Interviewer: The target is PTS sugar transporter subunit IIA, or possibly one domain of it: MDLASIIDRERCCVLNEKSKTEIIIELANSLEDFSGPQLNGGPIDIEELKKELFYREQLMSTGLGLGLAVPHVRFSGVKSPIVIAGIQPAGISDYESLDGNPVNIVIMIIVGENQHKQHIRLLSMIASRLKDNDLKQALLSAKNGDEIYSLLAGGGQLND

The starting binder is a nanobody: QVQLQESGGGLVQAGGSLRLSCAASGRISSDDAMGWFRQAPGTEREFVAAISRSNGTTYYADSVKGRFTISIDKAKNTVYLQMNSLKPEDTAVYYCAAGDFFDFLFEFLYWGQGTQVTVSS

Where do they meet?

Designer: Every structure and binding effect here is a modelled prediction, not a measurement. Numbering runs sequentially along each chain, with no antibody scheme. The nanobody's CDR3 loop lies across the target's helical Ile120, Leu123 and Ala127, loop residue Leu64 and strand residue His72, and pairs with its Arg56. Binder framework residues Phe37, Arg45 and Phe47 meet the target's Leu59, Gln58 and Met60, respectively.

Interviewer: The first step makes S30D in CDR1 and D103V in CDR3. Ser30 grazes the target's His116 and Lys117, while Asp103 rests on its Ala127 and forms a salt bridge with Lys131. Is it correct that the variant is predicted to outperform the starting sequence?

Designer: Incorrect; it underperforms, with no reliable pose modelled. Valine's branched, nonpolar side chain may sit poorly against that helix, but either replacement could be responsible.

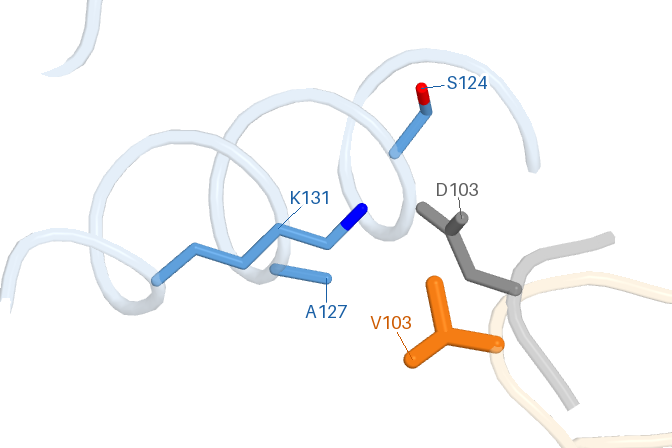
D103V is shown near the target's Ser124, Ala127 and Lys131, with the old side chain gray, the new one orange and target residues blue. Throughout, dashed lines are the polar contacts of just the one model drawn; some don't hold up in repeat predictions, and the text doesn't count them.

Interviewer: Next are F102H and E107D, in CDR3. Phe102 lies against the target's Ile120 and Leu123. Glu107 has a salt bridge to its Arg56, hydrogen-bonds to His72, and touches His72 and Ile120. Does the pair hurt or help predicted binding?

Designer: It helps, and this becomes the parent sequence. His102 keeps the same packing, and Asp107 keeps everything except Ile120. The binder's Ser30 now hydrogen-bonds to target His116, its Leu105 reaches Thr62, and its Asp103 gains Ser124 while losing Lys131. A shorter acid may seat the loop more snugly, though the two effects cannot be separated.

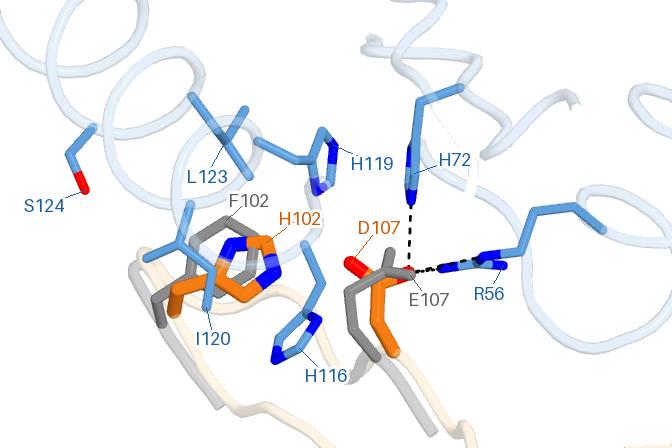
F102H and E107D are shown with the target's Arg56, His72, Ile120 and Leu123.

Interviewer: Now S30T, L105Q, D107E and L109G. Ser30 and Leu109 contact the target's His116, Leu105 nestles among its Thr62, Leu64, His72 and Leu123, and Asp107 holds its Arg56 and His72. Is the target modelled as more firmly bound?

Designer: No, far less firmly, and no dependable pose emerges. I suspect the polar glutamine in a largely hydrophobic hollow, although glycine could also loosen the loop.

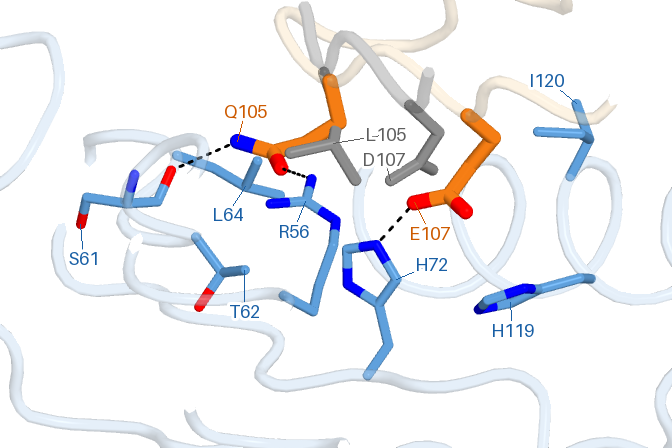
L105Q and D107E are shown with the target's Arg56, Thr62, Leu64 and His72.

Interviewer: Take D103L with L109Y. Asp103 hydrogen-bonds to the target's Ser124 and touches Ala127; Leu109 leans on its His116. Is it correct to expect this to beat the parent sequence?

Designer: Incorrect; predicted performance is on par, so neither is kept. Leu103 lies on the target's Leu123 and Ala127, and Tyr109 packs against and hydrogen-bonds to its Arg74. The hydrogen bonds to target Ser124 and His116 disappear, as does binder Leu105's contact with target His72. Gains and losses may cancel.

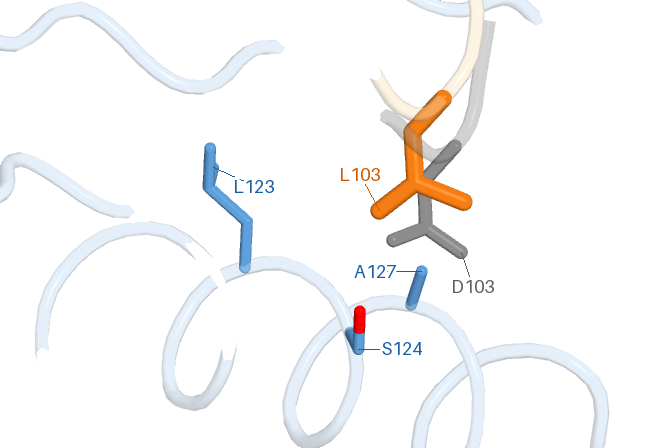
D103L is shown with the target's Leu123, Ser124 and Ala127.

Interviewer: Then L105W and F106I. Leu105 occupies that hollow, while Phe106 covers the target's Met60 and hydrogen-bonds through its backbone to Arg56. Do they hurt or help in the model?

Designer: They hurt badly, leaving no trustworthy pose. Tryptophan may be too large for the hollow, and isoleucine gives up a flat ring against methionine. Either could unseat the loop.

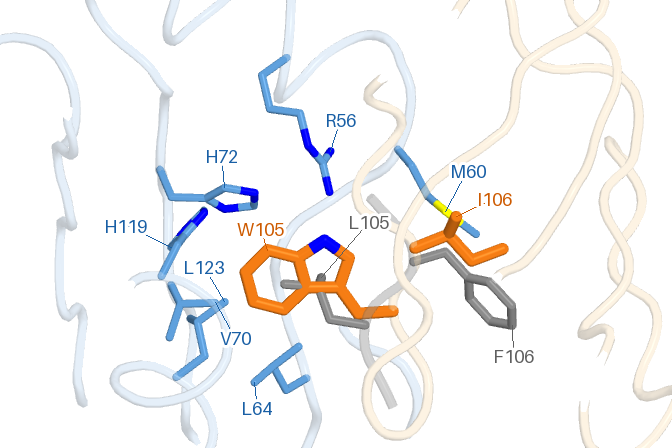
L105W and F106I are shown with the target's Arg56, Met60, Leu64, His72 and Leu123.

Interviewer: What about S29G, D103I, L105M and F108Y? Ser29 has no stable contact, Asp103 meets the target's Ser124 and Ala127, Leu105 fills the hollow, and Phe108 skims its Met60. Is the predicted hold firmer?

Designer: No, much weaker, again without a credible pose. Methionine is hydrophobic, so leucine's shape may matter too. But isoleucine at 103 branches near the backbone like the earlier valine, making it another suspect.

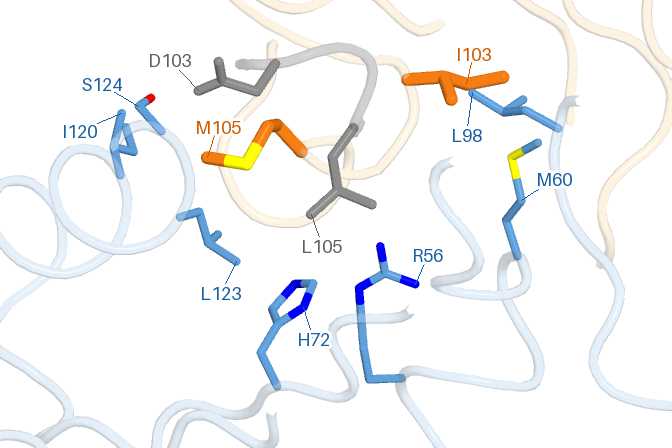
L105M and D103I are shown with the target's His72, Ile120, Leu123 and Ser124.

Interviewer: This step combines S30M, Y59G, D100Y and F104W. Ser30 bonds to the target's His116, and the binder's CDR2 residue Tyr59 rests on target Met60 and Leu98. Asp100 brushes the target's His116 and Ile120, and Phe104 its Leu98. Is it correct to predict an improvement?

Designer: Incorrect; it underperforms the parent sequence. Tyr100 and Trp104 settle onto those same neighbours, and the binder's Glu44 and Leu109 pick up target Gln58 and Arg74. However, Met30 and Gly59 hold nothing, Leu105 leaves target Thr62 and His72, and framework Trp111 leaves target Leu59. The added packing apparently cannot repay those losses.

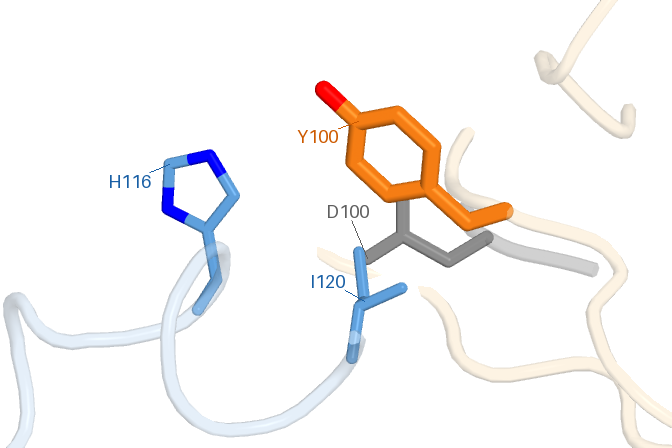
D100Y is shown with the target's His116 and Ile120.

Interviewer: Consider R53W, H102G, F104L and D107E. Arg53, in CDR2, has no lasting contact. His102 sits on the target's Ile120 and Leu123, Phe104 grazes its Leu98, and Asp107 engages its Arg56 and His72. Is the predicted effect harmful or helpful?

Designer: Harmful. Trp53 finds no partner, Leu104 packs on target Leu98, and Glu107 keeps the acid's interactions. Gly102 only skims the target's Ile120 and Ser124, while binder Ser30 and Tyr59 lose their contacts. Uncovering the hydrophobic helix face is a plausible cost.

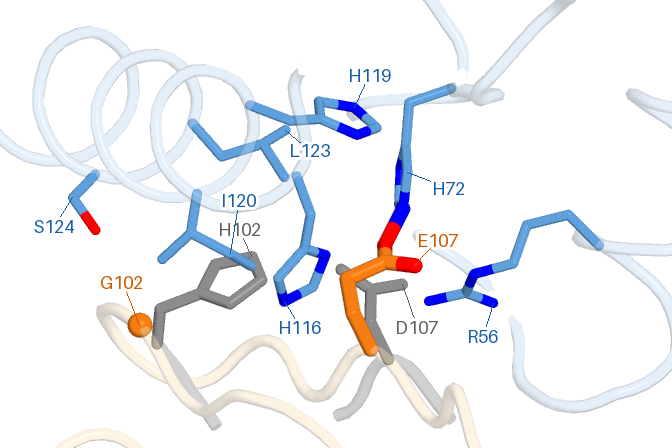
D107E and H102G are shown with the target's Arg56, His72, Ile120 and Leu123.

Interviewer: Now S29A, where serine has no regular partner, with L105W in the hollow by the target's Leu64 and Leu123. Should we expect firmer binding?

Designer: No, the prediction is far weaker, with no convincing pose. Since Phe106 is intact here and Ser29 makes no steady contact, crowding by tryptophan is the likeliest explanation.

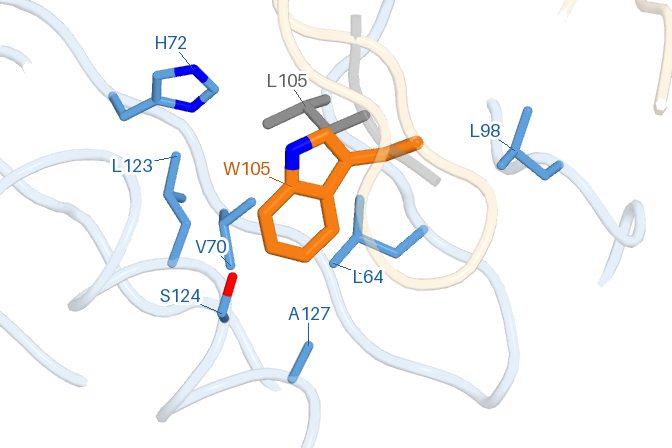
L105W is shown with the target's Leu64, Val70, His72 and Leu123.

Interviewer: Next come F104M and L109V. Phe104 lightly touches the target's Leu98, and Leu109 rests against its His116. Is it correct that this outperforms the parent sequence in the model?

Designer: Incorrect; they are level, and the parent sequence stays. Met104 packs on target Leu98, while the shorter Val109 only brushes Arg74 and His116. Both positions seem fairly tolerant.

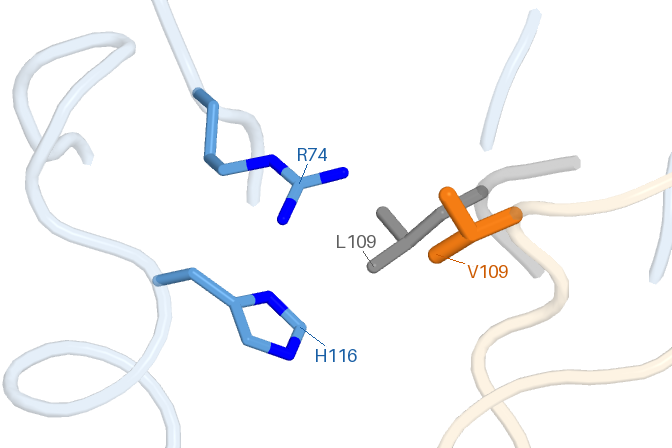
L109V is shown with the target's Arg74 and His116.

Interviewer: And D103E with L109Y? Asp103 contacts the target's Ser124 and Ala127, and Leu109 its His116. Say whether that hurts or helps predicted binding.

Designer: It helps, and both enter the parent sequence. Glu103 keeps the hydrogen bond to target Ser124 and lies along Leu123, Ser124 and Ala127. Tyr109 packs on target Arg74, and binder Phe108 settles on Met60, though Ser30 loses its hydrogen bond. The D103L variant also carried Tyr109, so in this setting glutamate is favored over leucine, probably because it offers both packing and a polar tip.

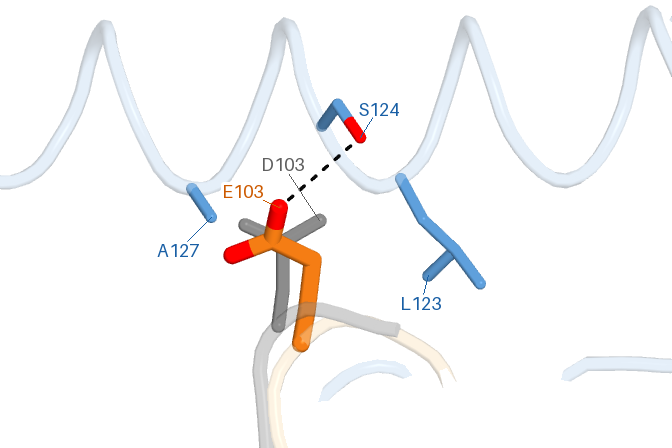
D103E is shown with the target's Leu123, Ser124 and Ala127.

Interviewer: Then S29E and F108W. Ser29 has no steady partner, and Phe108 now lies on the target's Met60. I'm curious whether the modelled grip is firmer.

Designer: No, about as firm, so neither is adopted. Glu29 engages nothing, and Trp108 covers the same methionine. Either ring seems adequate.

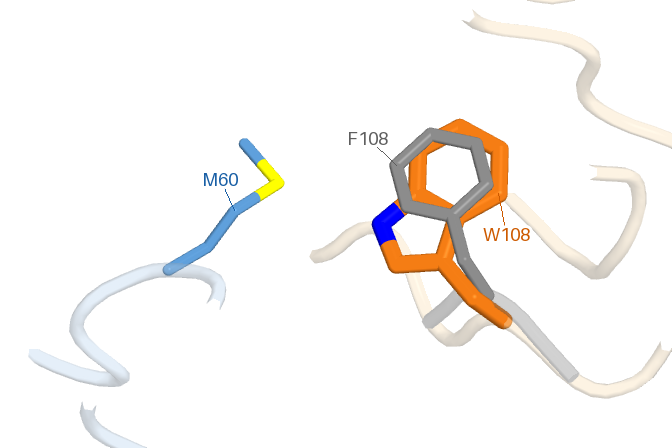
F108W is shown with the target's Met60.

Interviewer: Suppose F108W, over the target's Met60, comes with I28L instead. Ile28, in CDR1, makes no persistent contact. Is it correct to predict better binding?

Designer: Incorrect; it is on par, leaving the parent sequence unchanged. Leu28 remains unengaged and Trp108 again rests on target Met60, so the interface gains little.

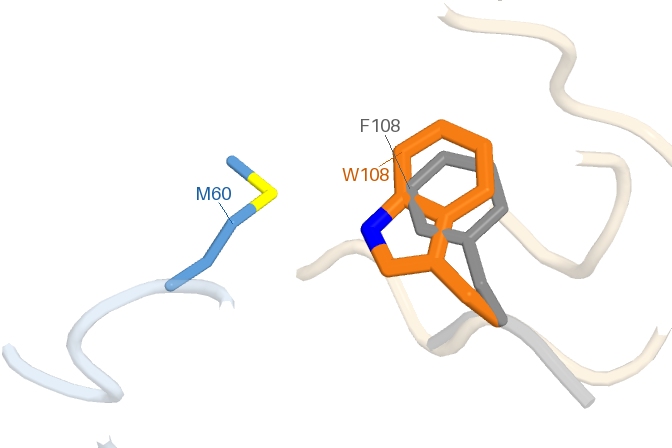
F108W is shown beside the target's Met60.

Interviewer: Now I28L, F101Y, F104Q and F108W together. Ile28 and Phe101 lack stable contacts, Phe104 grazes the target's Leu98, and Phe108 covers its Met60. Do they hurt or help the prediction?

Designer: They help, and all are carried forward. Gln104 packs on target Leu98 and Trp108 on Met60, while Leu28 and Tyr101 have no steady partners. Comparison with the previous step points to F101Y, F104Q or both, at least in this background. More polar side chains may suit partly exposed positions, but the contacts do not explain the gain.

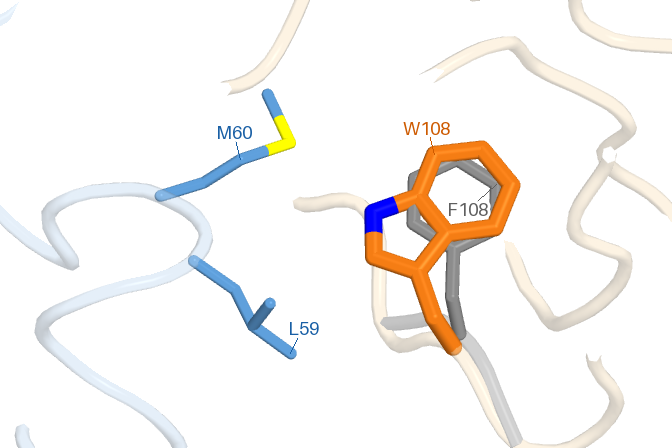
F108W is shown with the target's Leu59 and Met60.

Interviewer: Take D32N in CDR1 and N55D in CDR2, where neither residue consistently touches the target. Is binding predicted to be firmer?

Designer: No, about the same, and they are not kept. Neither new residue makes a steady contact, so moving the charge probably matters little.

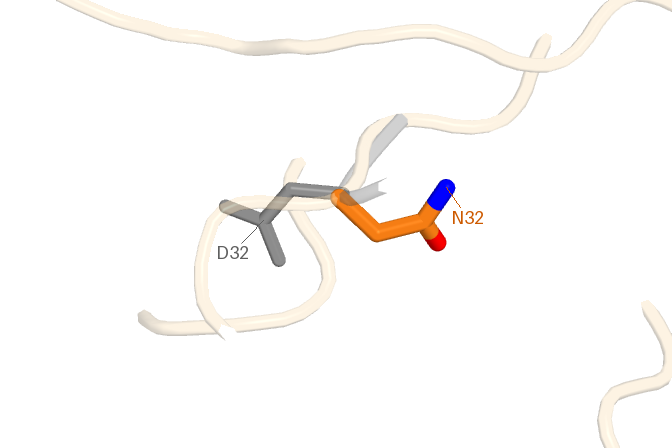
D32N is shown with no target residue near enough to draw.

Interviewer: Which design comes out best overall?

Designer: The one carrying I28L, F101Y, F102H, D103E, F104Q, E107D, F108W and L109Y. It is predicted to bind far better than the start, with moderate confidence in its interface: QVQLQESGGGLVQAGGSLRLSCAASGRLSSDDAMGWFRQAPGTEREFVAAISRSNGTTYYADSVKGRFTISIDKAKNTVYLQMNSLKPEDTAVYYCAAGDYHEQLFDWYYWGQGTQVTVSS

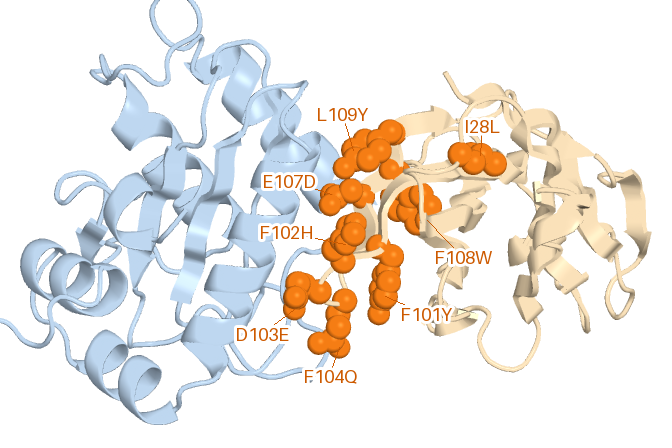
The final complex shows the target in pale blue, the binder in pale orange and the changed side chains as orange spheres.

Interviewer: What does this target want from a binder?

Designer: The predictions favor leucine at binder position 105, against the target's Thr62, Leu64 and Leu123, and an acid at 107, with aspartate in the best design, for its Arg56 and His72. They favor a ring at 102 over target Ile120, glutamate at 103 beside Ser124, and aromatics at 106 and 108 around Met60. Positions 104 and 109 are more forgiving, with glutamine on target Leu98 and tyrosine on Arg74 and His116 in the best design. The framework's Phe37, Glu44, Arg45, Phe47 and Trp111 complete the interface along the target's Gln58 to Met60.

The modelled results argue against replacing Leu105, especially with tryptophan, against valine or isoleucine at 103, and against glycine at binder positions 59 or 102. Each of those came with other replacements, so these cautions remain inferences.